# Designing a nanobody against a cytochrome oxidase subunit VIb-domain protein

The target is a cytochrome oxidase c subunit VIb-domain-containing protein from Sordariomycetes.

Target sequence: MGVLGYFTTSPDDKRKEEVRTGAVAPDRSERKRCWEARDSYFRCLDKHDVIDSVTGEGKTIADRECAAENKVFEQDCATAWVTYFKKFRVAEYQKKKTLERLQKEGANSMSADSAAKR

Starting nanobody, numbered sequentially along the chain: QVQLVETGGGLVQPGGSLRLSCTASGFTFSNSDMHWVRQAPGKGLEWLSGIRGDDGLTFYADSVKGRFTISRDNAKNTLYLQMNSLQPDDTAVYFCAKMDFKSPDSDDDYWGQGTQVTVSS

Modelled complex:
């Protein structure tokens, strides 16, 4: 049996691959590292005004400007969660935009309606 | 104390349908984000679909969108996956999962033992 750790992987690299592929569940430290890498990637996306990093112009910008952060994110997280987190980001933005629109419509109405109801 | 138990797997012919169920206990199911994931032979874990607890919004991977439908029955603490137009590439162990996007410092990521789905003629 060869000396795999010296030619292909260290023990840490093997553990990361096992978590990435779903062969083992991440421990608490690995989960925290994954979510920190996710947040670092999302901060990079925020800096470049990218919401959807998976399709269209947003993907092009993300792949160009945030490649390093995405690499760490994809290495430190189970692959399944990376896909979900990117879709979740888009849904949260769309929800916030909808709530902001409703609040503006409600604020215009609330100036009159809240005084009447209180 | 969290338990997730998947049922409904089996052998089905190409083009067939199956409905998977996941019964949950040990947490407030109605507030929890729930997911279906699968692992095909020799491959990593693939996320398929999610449903949020707070607003019921559903999410699908492109590979299953249009064929699979996630749903939940909060009164029965049960998550469902309706799978239509199954193909041999859908052969895998299917797991339901509890995973919260916002809680990095807990042991909130739970998976069941899985149920085997085999699509073969």
């Amino acid at each position: 049996m060869g000396v795999l750790g010296y030619f292909t992987t260290s023990p840490d690299d093997k553990r990361k691959e096992e978590v990435r592929t779903g062969a083992v569940a991440p421990d608490r430290s690995e989960r925290k590292r994954c979510w920190e890498a996710r947040d670092s990637y999302f901060r990079c996306l925020d800096k470049h005004d990218v919401i959807d990093s998976v399709t269209g112009e947003g993907k092009t910008i993300a792949d160009r400007e945030c490649a390093a952060e995405n690499k760490v994110f994809e290495q430190d997280c189970a692959t399944a969660w990376v896909t979900y987190f990117k879709k979740f980001r888009v849904a949260e933005y769309q929800k916030k935009k909808t709530l902001e629109r409703l609040q503006k419509e409600g604020a215009n109405s609330m100036s009159a309606d809240s005084a009447a109801k209180r | 104390q969290v338990q997730l138990v998947e049922t409904g797997g089996g052998l089905v012919q190409p083009g067939g349908s199956l409905r998977l169920s996941c019964t949950a206990s040990g947490f407030t199911f109605s507030n929890s984000d729930m997911h279906w994931v699968r692992q095909a032979p020799g491959k990593g874990l693939e996320w398929l679909s999610g449903i949020r607890g707070d607003d019921g919004l559903t999410f699908y991977a492109d590979s299953v969108k249009g064929r699979f439908t996630i749903s939940r029955d909060n009164a029965k603490n049960t998550l469902y996956l309706q799978m239509n137009s199954l193909q041999p590439d859908d052969t895998a162990v299917y797991f339901c999962a509890k995973m919260d996007f916002k809680s990095p410092d807990s042991d909130d990521d739970y998976w069941g033992q899985g149920t085997q789905v085999t699509v073969s003629s």

All structures and outcomes here are computed predictions, untested by experiment.

## The binder's CDR3 and CDR2 loops

Candidate 1. What is your best estimate: does D100N+F101L in the binder strengthen, weaken or preserve binding?

Prediction: It weakens binding, by this estimate, so the starting design remains the baseline on which substitutions are made.

Binder F101 lies against target R38, F42, F85 and F88, with a backbone hydrogen bond to R38. Leucine reaches target Y84 but gives up R38 and F42. Although binder N100 gains a backbone hydrogen bond to target R31, the one between binder L45 and target T21 disappears.

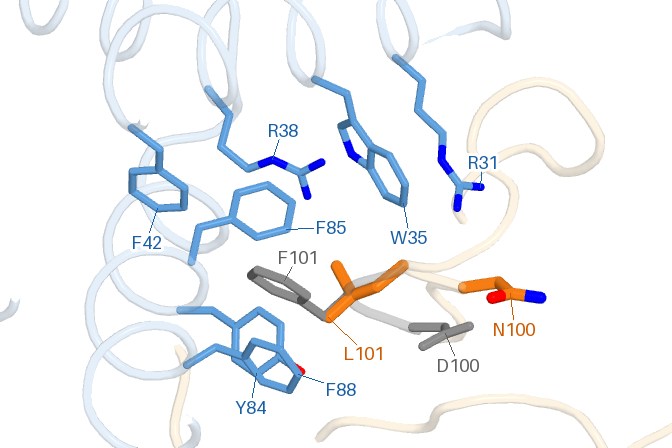
D100N+F101L, with old side chains gray, new ones orange and target residues, including R31, R38 and F85, blue. Only one of the repeated predictions is pictured each time, with dashes for its possible hydrogen bonds; some don't hold up in repeat predictions, and the text doesn't count them.

Candidate 2. In your opinion, does K102W+D109F push affinity up or down?

Prediction: Neither direction, it seems. The baseline stays.

Binder W102 meets target F88 and E92. Binder F109 trades a salt bridge with target R31 for packing against P26, R31, W35 and W81. The added nonpolar contact may roughly repay the lost charge pair.

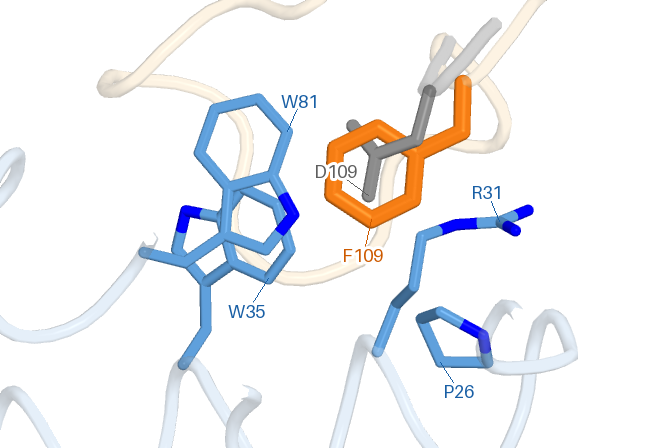
D109F beside target P26, R31, W35 and W81.

Candidate 3. Is F59I+F101Y tolerated without loss of affinity?

Prediction: Yes, and modelled affinity even improves. Both substitutions enter the baseline.

Binder Y101 leaves target F42 but keeps R38, F85 and F88 and adds a backbone hydrogen bond to W35. The smaller binder I59 loses target Y84. Elsewhere, binder S103 and D109 gain hydrogen bonds while D54 loses a salt bridge. A better-anchored CDR3 may explain the gain, though neither substitution is tested alone.

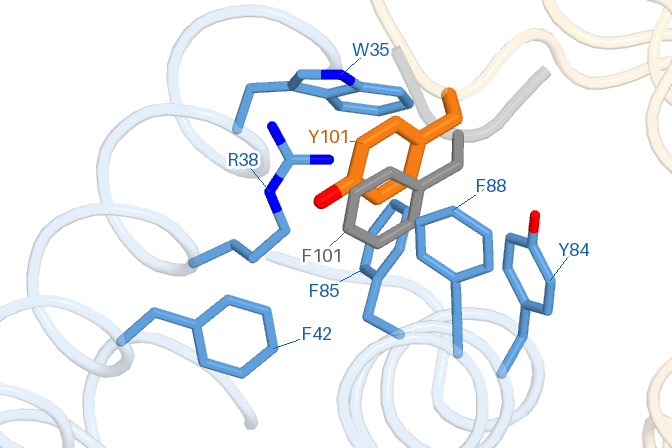
F101Y among target W35, R38, F85 and F88.

Candidate 4. Following L57Y+Y101F, how does the binder compare with the baseline?

Prediction: It is expected to bind worse, and the pair is dropped.

Binder Y57 adds contact with target K95. Without its hydroxyl, the ring at binder 101 settles against target W81, Y84 and F85, and the backbone hydrogen bonds to W35 and R38 vanish. This suggests that the hydroxyl helps position the ring.

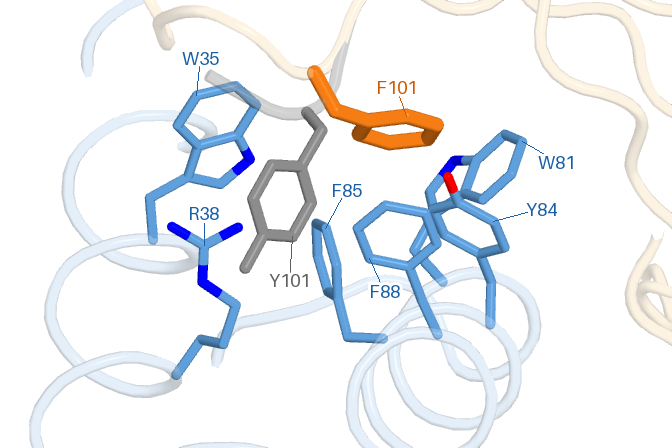
Y101F with target W35, R38, W81, Y84 and F85.

Candidate 5. Would you rate M99Y+D109W positive, negative or null for affinity?

Prediction: Null, most likely. Neither substitution is kept.

Binder M99 touches target W35, W81, Y84 and F85, whereas tyrosine retains only W81. Binder W109 spreads over target G22, A25, P26, A78 and W81 but forfeits aspartate's salt bridge and hydrogen bond. Gains and losses plausibly cancel.

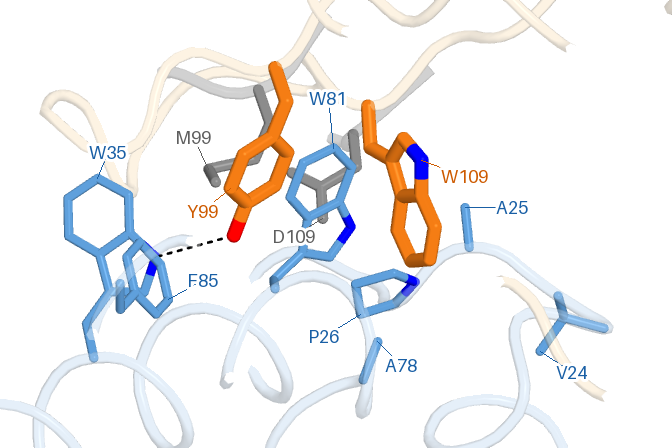
M99Y+D109W near target A25, P26, W35 and W81.

Candidate 6. Do you expect I59M+D109Y to strengthen, weaken or preserve binding?

Prediction: It strengthens binding, by this estimate, and this design becomes the baseline.

Binder Y109 gives up the salt bridge to target R31 but rests against A25, P26, R31 and W81 while still hydrogen bonding to W81. Tyrosine may suit this patch by combining a broad ring with a polar tip. Binder M59, which exchanges target K87 for Y84, may also contribute.

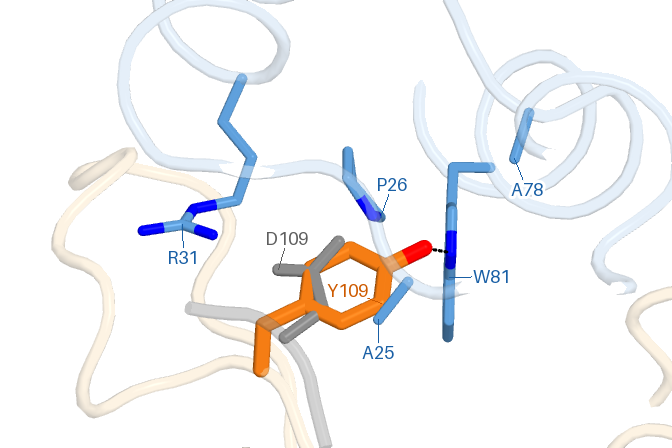
D109Y beside target A25, P26, R31 and W81.

## The charged edge near target E92

Candidate 7. Which way does R52A+S106N move affinity?

Prediction: Down, so the baseline is unchanged.

Binder R52 leans on target F88 and forms a salt bridge with E92, despite the like charge of K95 nearby. Alanine makes no lasting contact. The new backbone hydrogen bond from binder N106 to target R31 apparently cannot compensate.

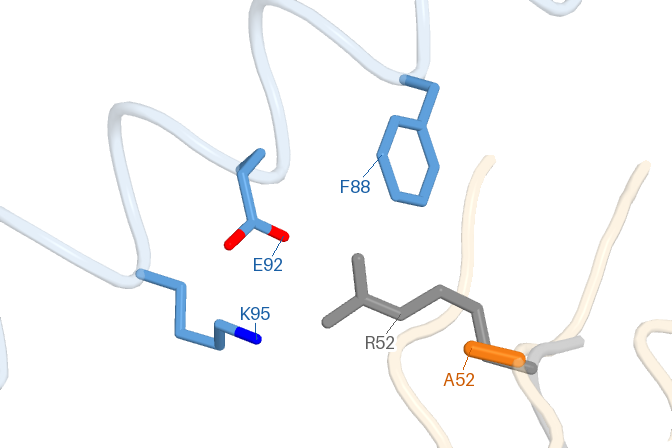
R52A with target F88, E92 and K95.

## The target's aromatic face

Candidate 8. Can the binder take Y101R+Y109V without losing affinity?

Prediction: No, much of the computed affinity is lost. Both tyrosines stay.

Binder Y101 lies against target R38, Y84, F85 and F88; arginine keeps only F88, loses the backbone hydrogen bonds and may be repelled by R38. Binder V109 still touches target W81 but loses the hydrogen bond and the surrounding packing.

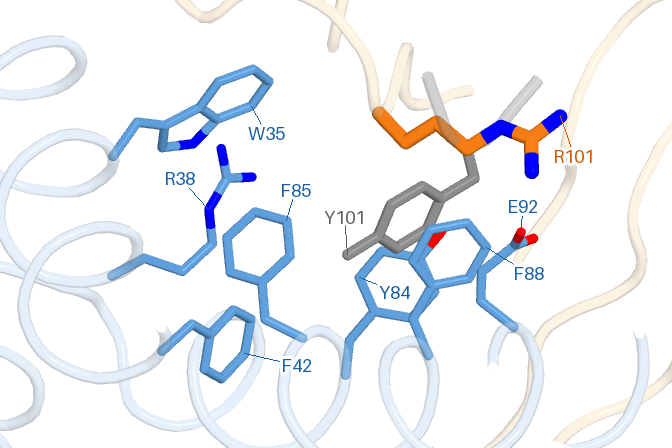
Y101R among target R38, Y84, F85 and F88.

Candidate 9. With M99D+S106G, how does binding compare with the baseline?

Prediction: It is far worse in the model, and the pair is discarded.

Binder D99 only grazes target W81 and Y84. The pose shifts, and binder Y101 loses its backbone hydrogen bonds. Placing a charge among aromatic rings is probably costly. Binder S106 has little contact to lose, though glycine could loosen the loop.

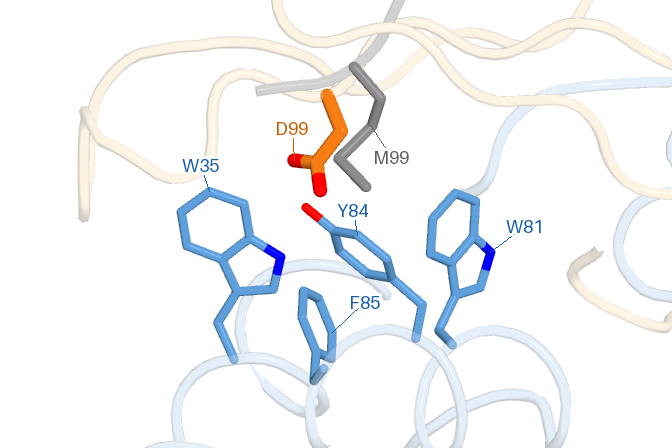
M99D amid target W35, W81, Y84 and F85.

Candidate 10. Is Y101N+S103T positive, negative or null for affinity?

Prediction: Negative, most likely. The baseline holds.

Binder N101 hydrogen bonds to target Y84 and touches F85, but seems too short to reach W35, R38 and F88 as well. Binder 103 merely brushes target W35 as either serine or threonine.

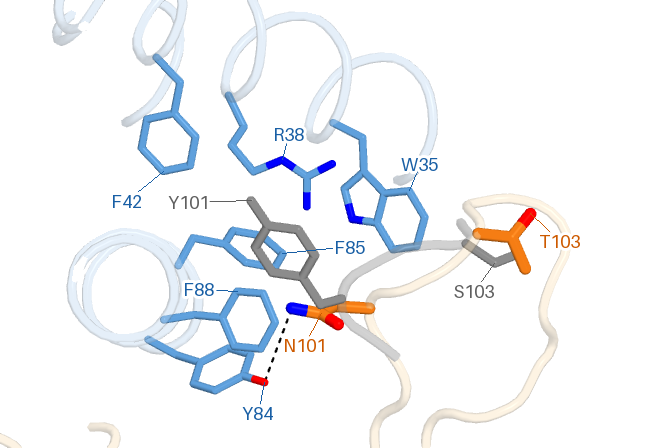
Y101N+S103T near target W35, R38, Y84 and F85.

Candidate 11. By your estimate, does M99R+Y101L strengthen, weaken or preserve binding?

Prediction: It weakens predicted binding greatly and is not kept.

No reliable pose emerges, so new contacts cannot explain the result. Plausibly, a charge at binder 99 suits the target's aromatic surface poorly, while leucine at 101 lacks tyrosine's reach and hydroxyl.

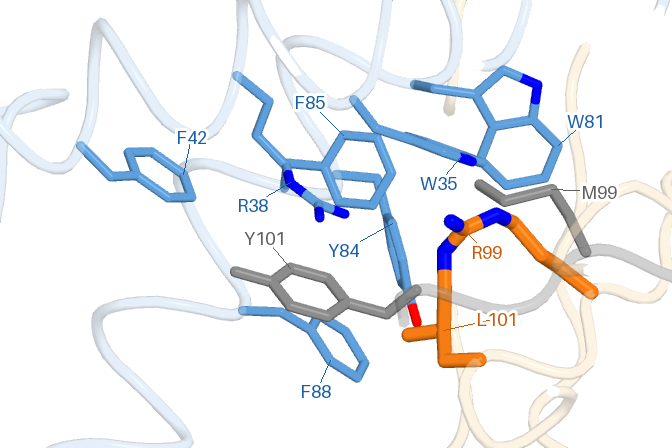
M99R+Y101L with target W35, W81, Y84 and F85.

Candidate 12. Would you say M59R+A97S sends affinity up or down?

Prediction: Sharply down. Neither substitution carries forward.

Binder R59 keeps target F88 and A91 but loses Y84, while binder 97 still touches target W81. Binder Y101 also stops packing against target R38. These modest changes hardly explain so large a drop, though burying more polar groups may play a part.

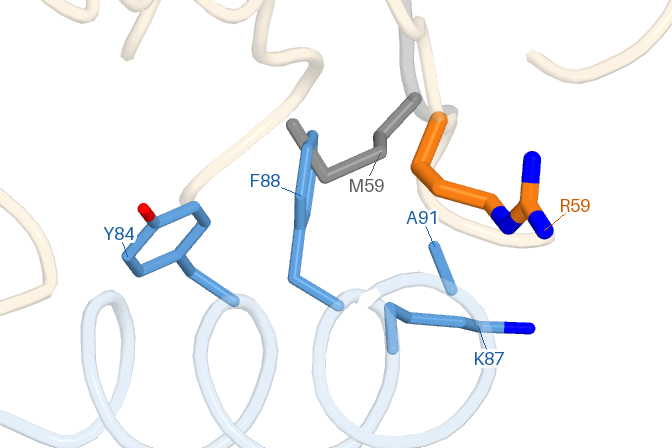
M59R beside target Y84, K87, F88 and A91.

Candidate 13. Is D33Q+Y101W tolerated with affinity intact?

Prediction: No, modelled affinity falls, and the baseline remains.

Binder Q33 gains a hydrogen bond to target Y84. Binder W101 keeps target F85, F88 and the backbone hydrogen bond to R38, but loses the bond to W35 and the packing against R38 and Y84. A larger ring need not fit better.

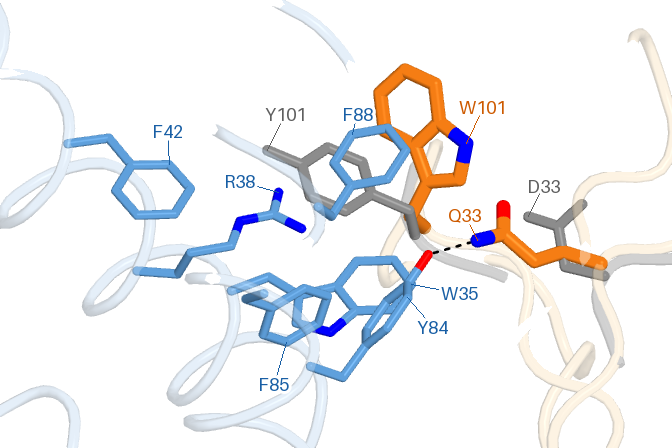
D33Q+Y101W near target W35, R38, Y84 and F88.

Candidate 14. After M99L+Y101K, how does the binder measure up to the baseline?

Prediction: It is expected to bind worse and is set aside.

Binder L99 reaches the same aromatic residues as methionine, whereas binder K101 retains only target F88. The contacts point to lysine as the likelier cause, without proving leucine harmless.

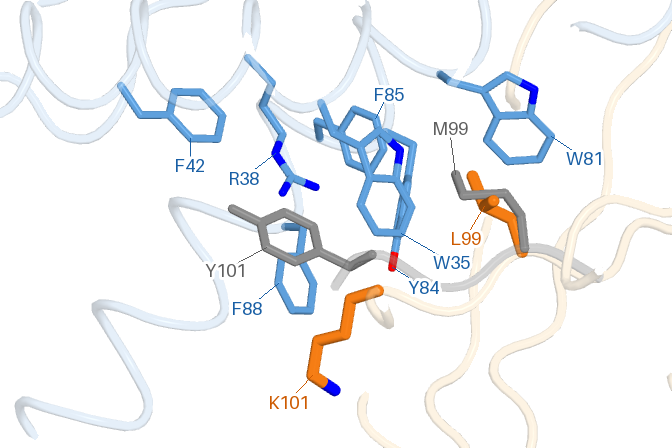
M99L+Y101K among target W35, W81, F85 and F88.

Candidate 15. How would you rate D33L+H35R for affinity: positive, negative or null?

Prediction: Strongly negative, most likely. The pair is dropped.

In the baseline's CDR1, H35 sits against target W81 and Y84, while binder D33 scarcely reaches Y84. The candidate cannot be placed with confidence, so crowding or charge burial by arginine is only a possible cause.

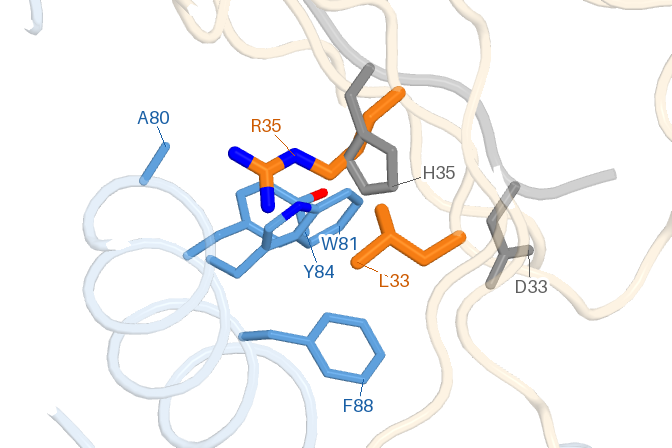
D33L+H35R with target A80, W81, Y84 and F88.

## Target W35, W81 and their neighbours

Candidate 16. Would you estimate that M59F+Y101F strengthens, weakens or preserves binding?

Prediction: It weakens binding greatly, by this estimate. The baseline stands.

Both positions return to their starting residues. Binder F59 adds target K87 to its contacts, while binder F101 loses target Y84, F88 and the backbone hydrogen bonds. As in candidate 4, removing the hydroxyl accompanies a loss, though the rigid ring at 59 may share responsibility.

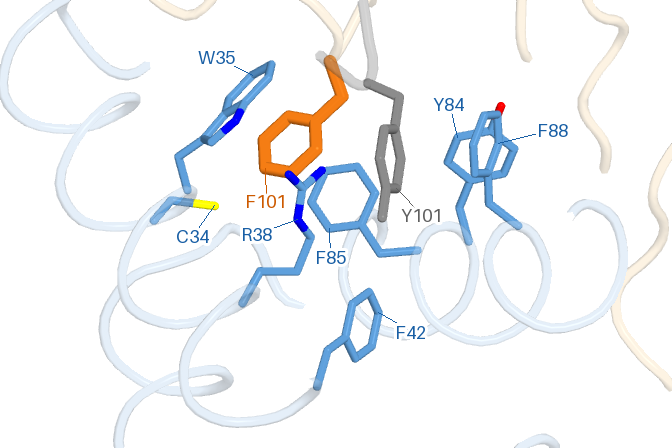
Y101F beside target W35, R38, F85 and F88.

Candidate 17. Do you think Y101R+Y109W pushes affinity up or down?

Prediction: Down, and neither substitution is adopted.

Binder R101 again holds only target F88. Binder W109 touches target A78 and W81 without tyrosine's hydrogen bond, and binder D108 gains a salt bridge to target R31. Candidate 8 differs only in having valine at 109 and loses more, suggesting that a large ring serves better there.

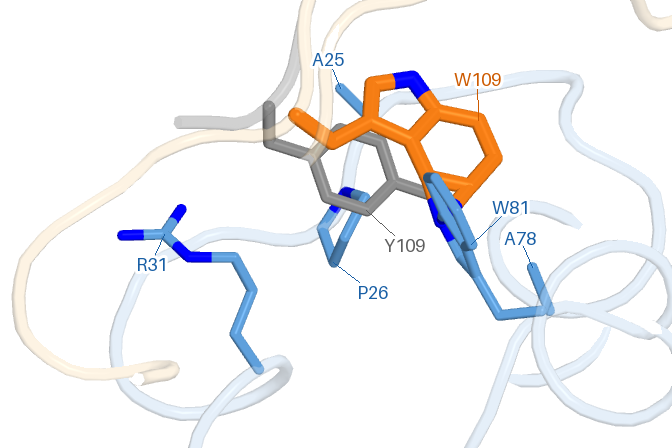
Y109W near target P26, R31, A78 and W81.

Candidate 18. Does the binder tolerate M59F+K102G at no cost to affinity?

Prediction: No, computed affinity drops. The baseline is retained.

Binder F59 again adds target K87, and binder G102 gains a backbone hydrogen bond to target W35, while binder W111 loses target A25. These contacts do not readily explain the decline; glycine may make the loop costlier to order.

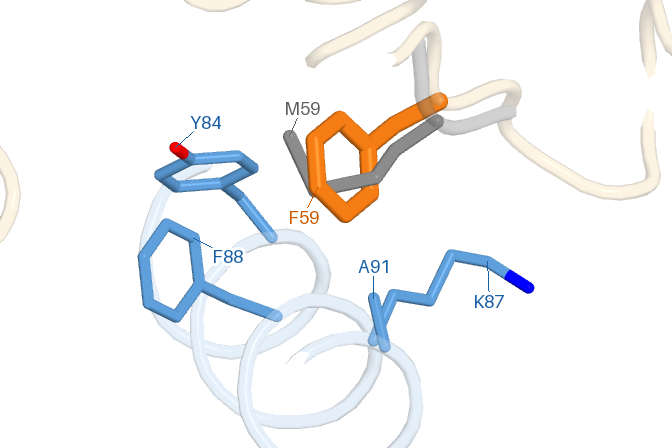
M59F with target Y84, K87, F88 and A91.

Candidate 19. Following Y101K+S103R, how does binding compare with the baseline?

Prediction: It is expected to be far worse, and the pair is not kept.

Binder K101 touches target F85 and F88 but loses W35, R38 and Y84. Binder R103 only skims target W35, and binder P104 stops packing against target R31 and K32. Added positive charge near these basic target residues may push the loop away.

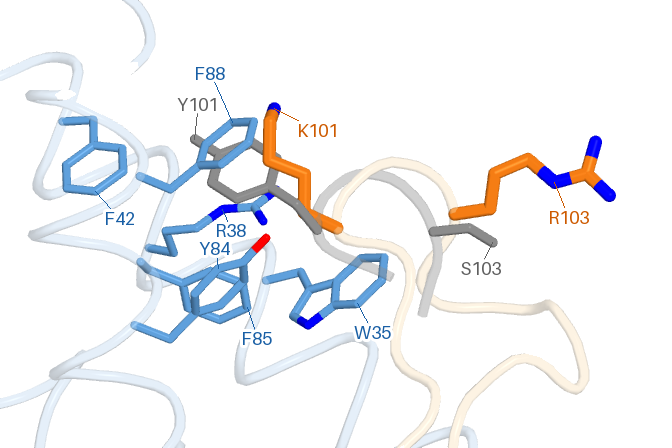
Y101K+S103R near target W35, R38, F85 and F88.

## The whole interface

The best design is candidate 6, which carries F59M+F101Y+D109Y relative to the start and is predicted to bind far better than it.

Final sequence: QVQLVETGGGLVQPGGSLRLSCTASGFTFSNSDMHWVRQAPGKGLEWLSGIRGDDGLTMYADSVKGRFTISRDNAKNTLYLQMNSLQPDDTAVYFCAKMDYKSPDSDDYYWGQGTQVTVSS

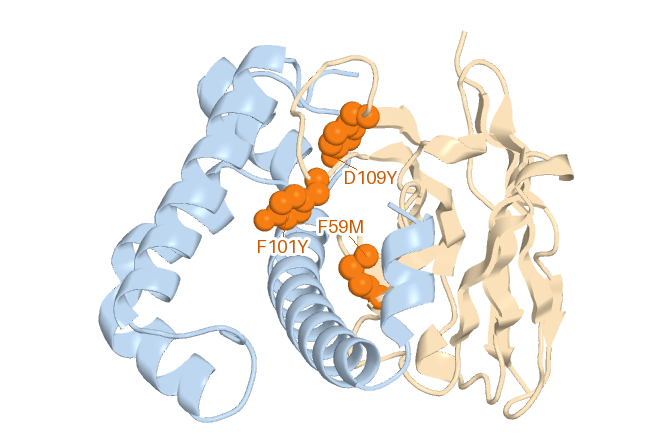
The final complex, with the target pale blue, the binder pale orange and side chains that differ from the start as orange spheres.

The predictions favor uncharged side chains across target W35, W81, Y84, F85 and F88. At binder 101 they favor tyrosine, which combines aromatic packing with backbone hydrogen bonds to target W35 and R38; every candidate replacing it fares worse. At binder 109, tyrosine covers target A25, P26 and R31 and hydrogen bonds to W81. Flexible, nonpolar methionine appears to suit binder 59 and 99.

Around this core, the favored design keeps binder H35 and W47 against the aromatic face, the backbone bond from binder L45 to target T21, and salt bridges from binder R52, D55 and D62 to target E92, K95 and K87, respectively.

Because substitutions come in pairs, single-position preferences are mostly inferences. With that caution, the predictions favor avoiding charge at binder 59, 99 and 101, arginine at 35, and small side chains at 52 and 109.